The target is translation initiation factor IF-3 from an uncultured Oscillibacter species, possibly a single domain of it. The site spans two helical stretches and the loops leading into them, and the binder is an antibody Fv.

Target sequence: MNYGKFRFEQSKREKEARKNQHVVEIKEIRMSPGIDIGDFNTKLKNAQKFIAEGNRVKVSVRFRGREMAHTDIGRTLLKRFAEQCAETAALDKDAKLEGRMMSIFLSPKTGK

Starting binder: VH: QVQLQQSGPELVRPGASVKMSCKASGYISDEAPFHWVKQRPGQALEWIGMIRLSSGSTTLNQKFRGKATLNVDKSSNTAYMQLSSLTSEDSAVYYCARRMVLSNYWGQGTTLTVSS VL: DIQMTQSPASLSASVGETVTITCRASENIKTLLTWYQQKQGKSPQLLVYNASDLDEGVPSRFSGSGSGTQFSLKINSLQPEDFGGYFCQHTEGNRATFGGGTKLEVK

The structures and outcomes described here are all model predictions, and none has been checked by experiment. H: and L: mark the binder's heavy and light chains, each numbered sequentially, while residues without a prefix belong to the target.

At the start, CDR-H3 lies against target Ile37, Phe40 and Leu77, CDR-H1 meets the loop around Gly34, and the light chain faces Asn41, Lys45 and Arg80. Each candidate is built on the best design so far, called the baseline, and compared with it.

The first candidate, H:Y27S, removes a CDR-H1 tyrosine that hydrogen-bonds to Glu67 and rests against it and His70. The change makes predicted binding about the same, so the baseline stays. The serine bonds to His70 and, through backbone, to Arg66; these polar contacts may make up for the lost ring.

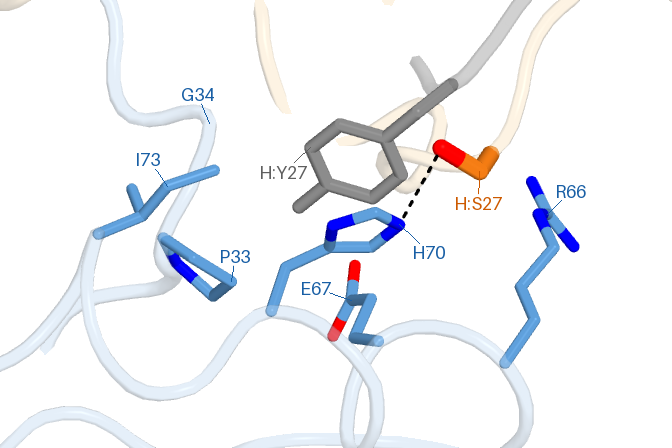
H:Y27S near Arg66, Glu67 and His70, with the old side chain gray, the new one orange and target residues blue. Each close-up shows one of several predicted models, with close polar atoms joined by dashes; only those that persist from model to model count as bonds in the text.

In H:V101P + L:K30G, the outgoing CDR-H3 valine sits against Ile37, Phe40 and Leu77, with backbone bonds to Ile35 and Arg80, while the CDR-L1 lysine only grazes Gln48. Binding strength for this variant seems higher in the model, and it becomes the baseline. H:Pro101 keeps the hydrophobic contacts and the Arg80 bond. Lacking an amide hydrogen, it packs against Ile35 instead of bonding to it. L:Gly30 has no lasting contact. Proline may stiffen the loop in a useful shape, though neither change is tested alone.

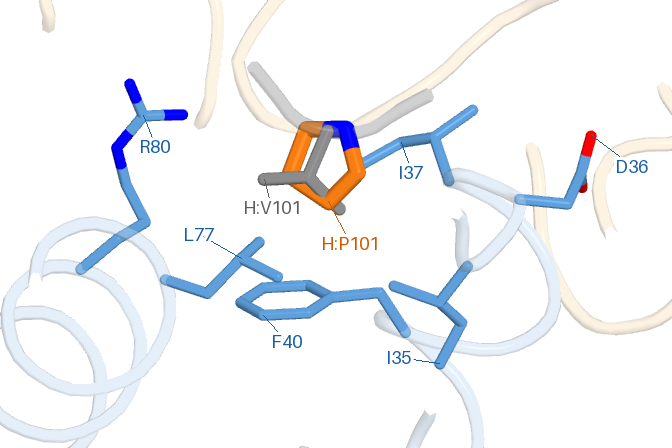
H:V101P among Ile35, Ile37, Phe40, Leu77 and Arg80.

H:Y27P + H:P101F replaces the tyrosine, now against His70, and that proline in the hydrophobic patch. With both in place, the target is predicted to be engaged far worse, and the pair is dropped. H:Phe101 reaches the patch and restores the Ile35 backbone bond but loses the one to Arg80. H:Pro27 touches Arg66, while CDR-H1 loses contacts with Ser32 and Gly34. The phenyl ring may be too bulky, or the new proline may distort CDR-H1.

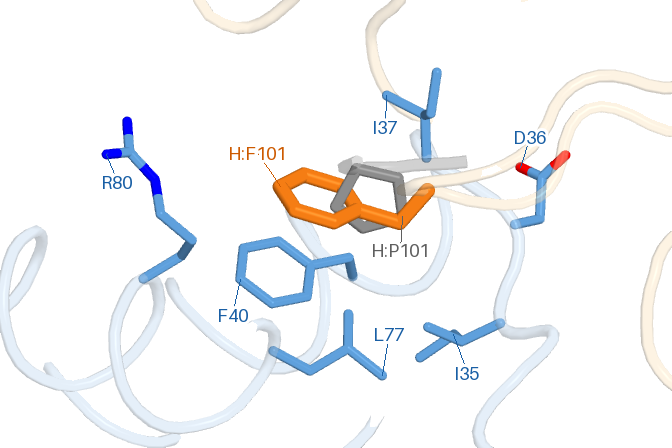
H:P101F beside Ile35, Ile37, Phe40, Leu77 and Arg80.

H:P33V + H:M100D + L:T91V alters a CDR-H1 proline against Asp36, a CDR-H3 methionine against Gly34, and a CDR-L3 threonine that touches Ile37 and bonds through backbone to Asn41. The prediction: no real change in binding, and the baseline stands. Both valines preserve their predecessors' contacts, whereas H:Asp100 only brushes Ile35 and Ile37, nonpolar neighbors that offer a carboxylate little.

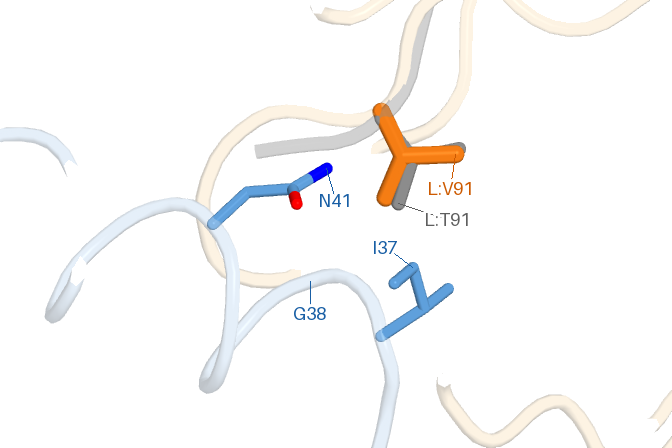
L:T91V with Ile37, Gly38 and Asn41.

H:P33V alone again replaces the proline against Asp36. Looking at this change, the computed binding verdict is favorable, and it is carried forward. The valine still touches Asp36, but its neighbors adjust: H:Glu31 bonds to Ser32 and H:Arg98 to the Gly34 backbone, while two other CDR-H1 bonds disappear. Removing proline's constraint may let the loop settle better. The previous candidate's other two changes, taken together, apparently cancel this benefit.

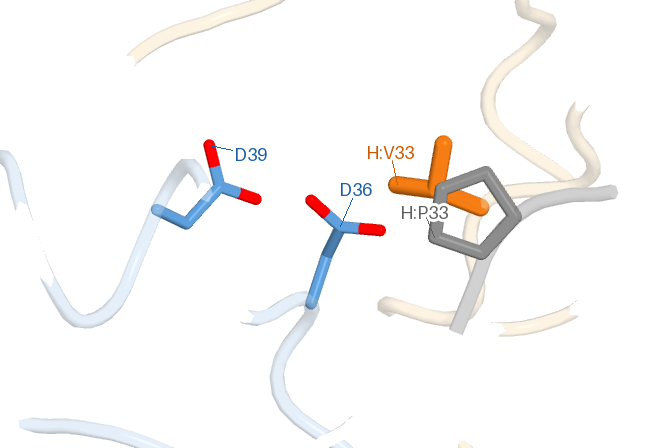
H:P33V near Asp36 and Asp39.

H:R52A + L:L32I changes the CDR-H2 arginine that forms a salt bridge with Asp39 and the CDR-L1 leucine resting on Asn41. Once this variant is considered, binding is expected to decrease, so it is set aside. The alanine loses touch with the target, the isoleucine hardly reaches Asn41, and light-chain bonds to Asn41 and Gln84 vanish. The missing charge pair and the looser light-chain fit could both contribute.

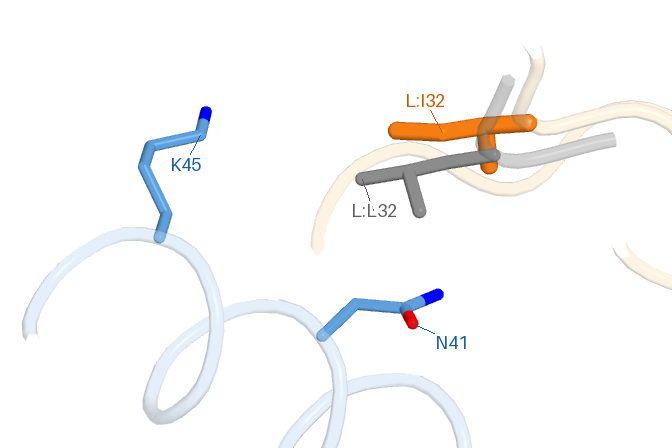
L:L32I facing Asn41 and Lys45.

L:L32F exchanges the same leucine on Asn41 for an aromatic residue. It makes predicted binding stronger and joins the baseline. The ring covers both Asn41 and Lys45, and L:Glu92 gains a hydrogen bond to Thr42. A broad, flat side chain probably suits this helix face, where it can lie along the lysine's hydrocarbon stem.

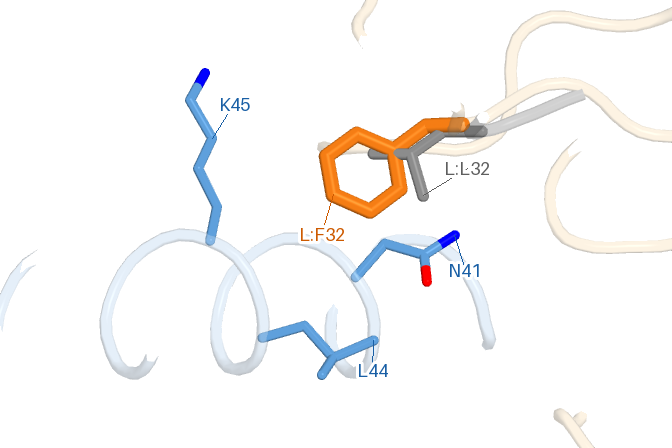
L:L32F alongside Asn41, Leu44 and Lys45.

L:D53F replaces a CDR-L2 aspartate with no consistent target contact. Modelled binding strength seems level with the baseline, which is retained. The phenylalanine reaches Gln84, but covering a polar residue at the edge of the site probably earns little.

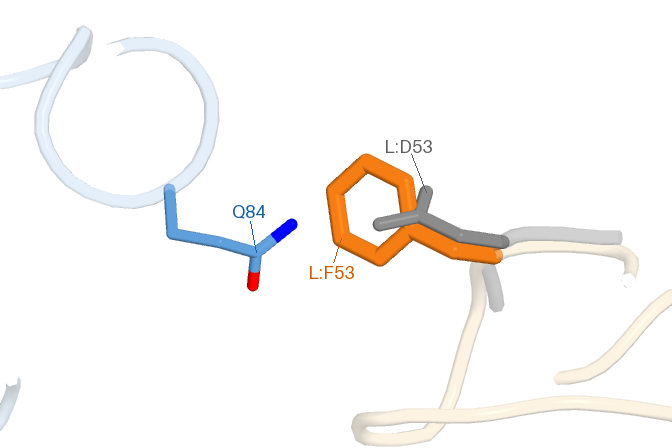
L:D53F next to Gln84.

H:R52F + L:Y49K removes the arginine paired with Asp39 and a framework tyrosine that both bonds to and lies against Arg80. With these in place, the target is engaged far worse in the prediction, and neither is kept. H:Phe52 finds no stable partner, and L:Lys49 puts a positive charge near Arg80. The binder shifts, and H:Pro101 loses its own bond to Arg80. Charge repulsion on top of a lost salt bridge is a plausible cause.

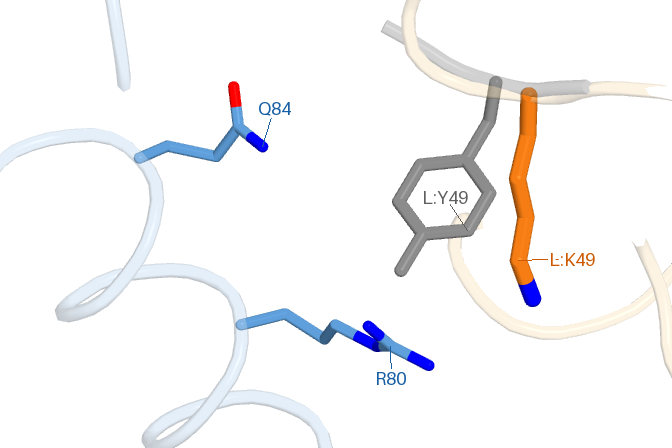
L:Y49K near Arg80 and Gln84.

H:E31T + H:V33Y changes two CDR-H1 residues, a glutamate just touching Ser32 and the valine against Asp36. The prediction: a worse binder, so the baseline holds. The threonine adds bonds to Gly34 and Glu67, and the tyrosine still meets Asp36. However, two salt bridges break, H:Asp30 with Arg64 and H:Arg52 with Asp39. The bulky tyrosine may displace its neighbors, and the new hydrogen bonds apparently cannot repay the loss.

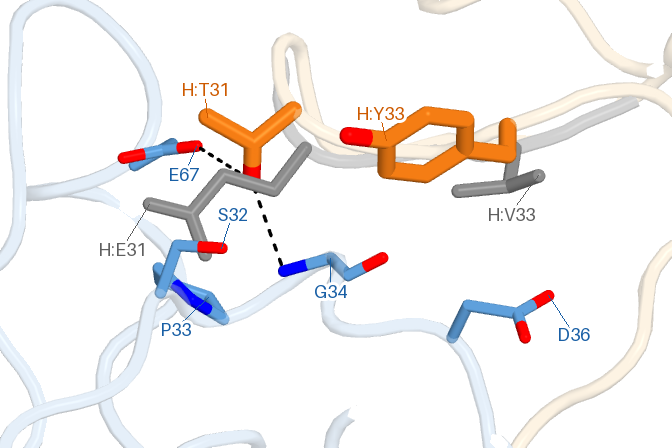
H:E31T + H:V33Y near Ser32, Gly34, Asp36 and Glu67, with the old binder laid onto the new pose.

H:M100L swaps the methionine lying on Gly34. Here the computed binding verdict is neutral, and the change is not adopted. Leucine makes the same contact, as might be expected of a similarly sized nonpolar side chain.

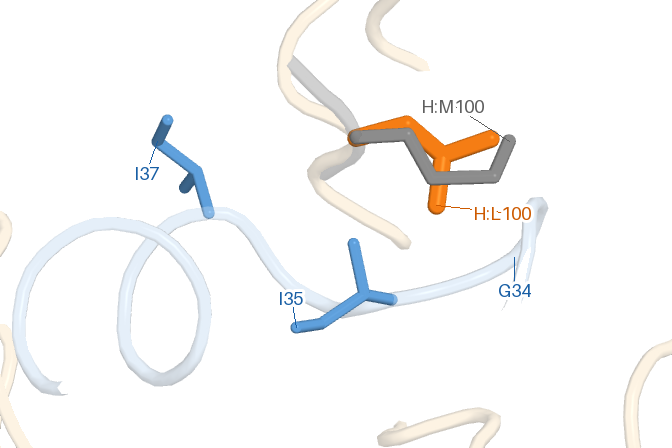
H:M100L beside Gly34, Ile35 and Ile37.

H:Y27N + L:E92S replaces the tyrosine, now against Arg66 and Glu67, and a CDR-L3 glutamate that touches Asn41, bonds to Thr42 and pairs with Lys45. For this variant, binding is expected to stay about level, leaving the baseline as it is. The asparagine keeps the Arg66 contact and the serine hydrogen-bonds to Lys45. L:Gly93 loses its bonds to Gly38 and Thr42, but L:Thr91 gains contacts with Ile37 and Asn41, which may compensate.

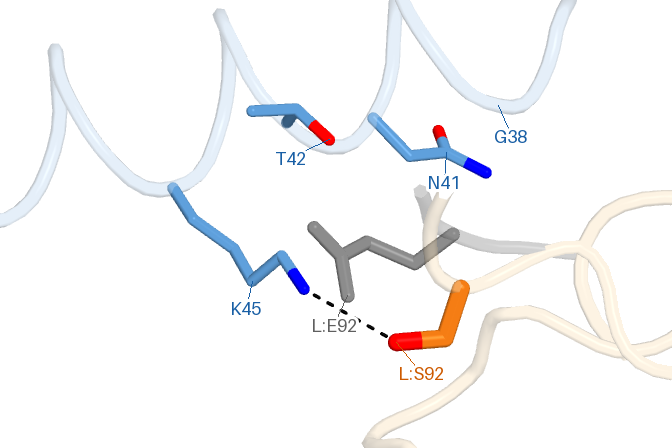
L:E92S with Gly38, Asn41, Thr42 and Lys45.

H:V33A + H:M100G + L:T91V alters the valine on Asp36, the methionine on Gly34 and the threonine with a backbone bond to Asn41. The combination makes predicted binding weaker and is discarded. H:Ala33 still touches Asp36, and L:Val91 keeps the bond and meets Ile37. H:Gly100 only skims Ile35 and Ile37, and L:Glu92 lets go of Asn41 and Thr42. Two smaller side chains may leave the interface underfilled, and glycine may loosen CDR-H3, but the changes cannot be separated.

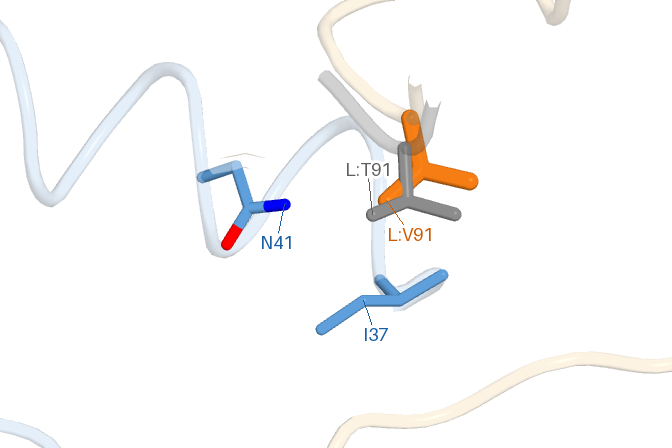
L:T91V between Ile37 and Asn41.

H:S29A removes a CDR-H1 hydroxyl from a residue that bonds to Ser32. Predicted binding strength seems level with the baseline, so the serine remains. Alanine rests against Gly34 instead, suggesting that the hydrogen bond is replaceable.

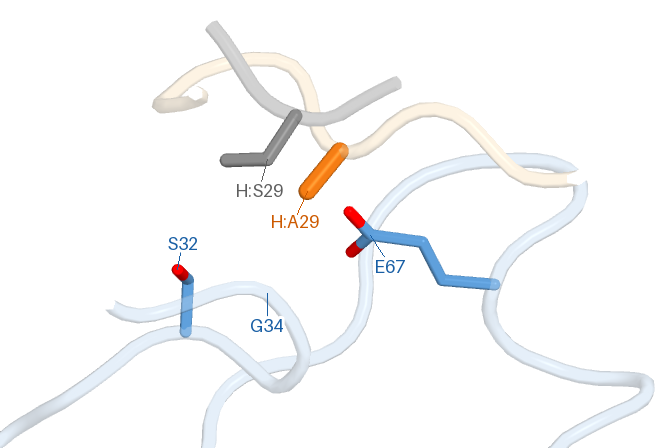
H:S29A near Ser32, Gly34 and Glu67.

H:Y27N + H:S29D + L:T91D replaces the tyrosine on Arg66 and Glu67, the serine bonded to Ser32 and the threonine bonded to Asn41. With these in place, the modelled target is engaged about as well as by the baseline, which stays. H:Asp29 bonds to Ser32 and the Gly34 backbone, and L:Asp91 adds a bond to Asn41 and touches Ile37. These gains may be offset because H:Asp29 sits near the like-charged Glu67 and H:Asn27 makes only glancing contacts.

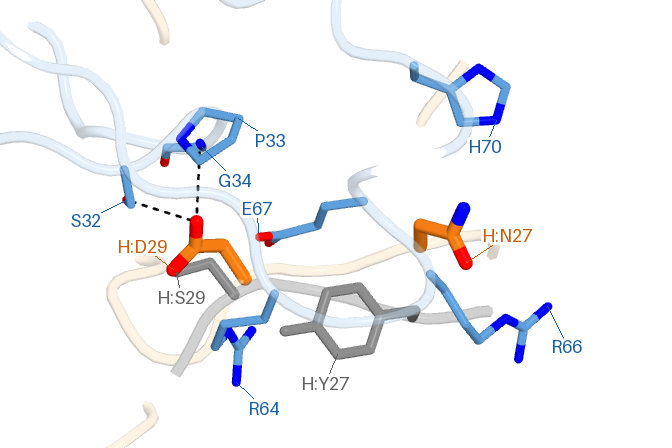
H:S29D + H:Y27N among Ser32, Gly34, Arg64, Arg66, Glu67 and His70.

H:R99L + H:M100L + L:G30L brings in three leucines. The outgoing CDR-H3 arginine pairs with Asp36 and meets Ile37 through both packing and a backbone bond, the methionine lies on Gly34, and the glycine has no lasting contact. The prediction: a better binder, and the new baseline. H:Leu99 gives up the salt bridge but keeps the backbone bond, H:Leu100 stays on Gly34, and L:Leu30 reaches Lys45. Since H:M100L alone is neutral, the gain probably involves the other two changes, perhaps through added cover for Lys45 or the removal of a charge beside Ile37.

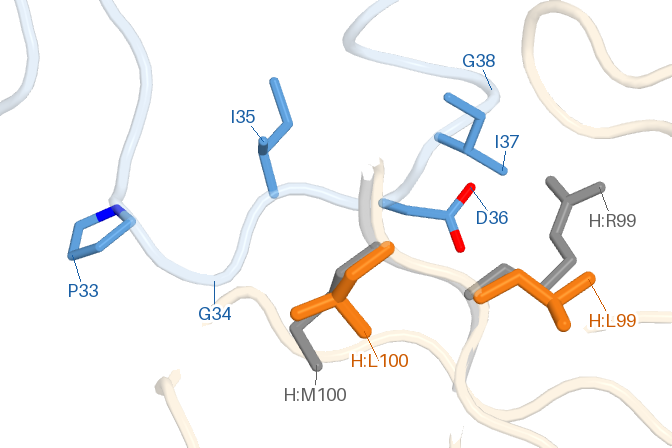
H:R99L + H:M100L along the target stretch from Pro33 to Gly38.

This candidate is the best overall, with a confidently modelled interface and predicted binding far better than the start. It carries H:P33V + H:R99L + H:M100L + H:V101P + L:K30L + L:L32F.

Final binder: VH: QVQLQQSGPELVRPGASVKMSCKASGYISDEAVFHWVKQRPGQALEWIGMIRLSSGSTTLNQKFRGKATLNVDKSSNTAYMQLSSLTSEDSAVYYCARLLPLSNYWGQGTTLTVSS VL: DIQMTQSPASLSASVGETVTITCRASENILTFLTWYQQKQGKSPQLLVYNASDLDEGVPSRFSGSGSGTQFSLKINSLQPEDFGGYFCQHTEGNRATFGGGTKLEVK

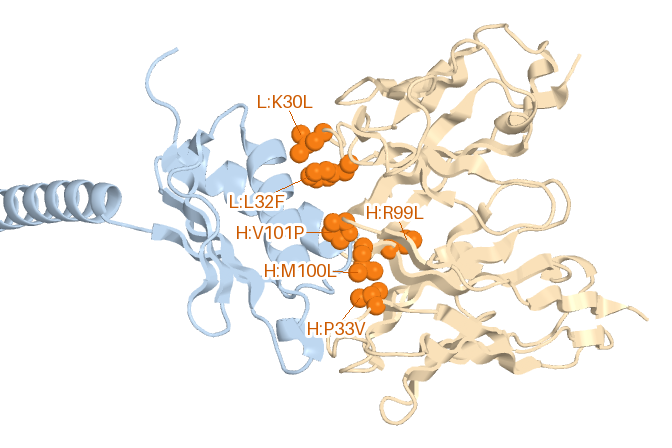
The final complex, with the target pale blue, the binder pale orange and side chains that differ from the start as orange spheres.

The predictions favor a compact, nonpolar CDR-H3: proline at H:101 against Ile35, Ile37, Phe40 and Leu77, with H:Leu102 on Thr76, Leu77 and Arg80. H:99 keeps its backbone bond to Ile37 without needing a charge, and H:100 accepts leucine or methionine. The clearest single gains are valine at H:33 against Asp36 and phenylalanine at L:32, which finally covers Asn41, Leu44 and Lys45.

Around this core, the models favor keeping H:Arg52 on Asp39 and L:Tyr49 on Arg80; every candidate that loses the Asp39 salt bridge fares worse, though always with two changes made. H:His35 on Asp36 and L:Asn50 on Gln84 persist but are never varied. H:27, H:29 and L:53 tolerate substitution without evident benefit. On the evidence of combined changes only, the predictions argue against a positive charge beside Arg80, large rings at H:33 or H:101, and shrinking H:33 and H:100 together.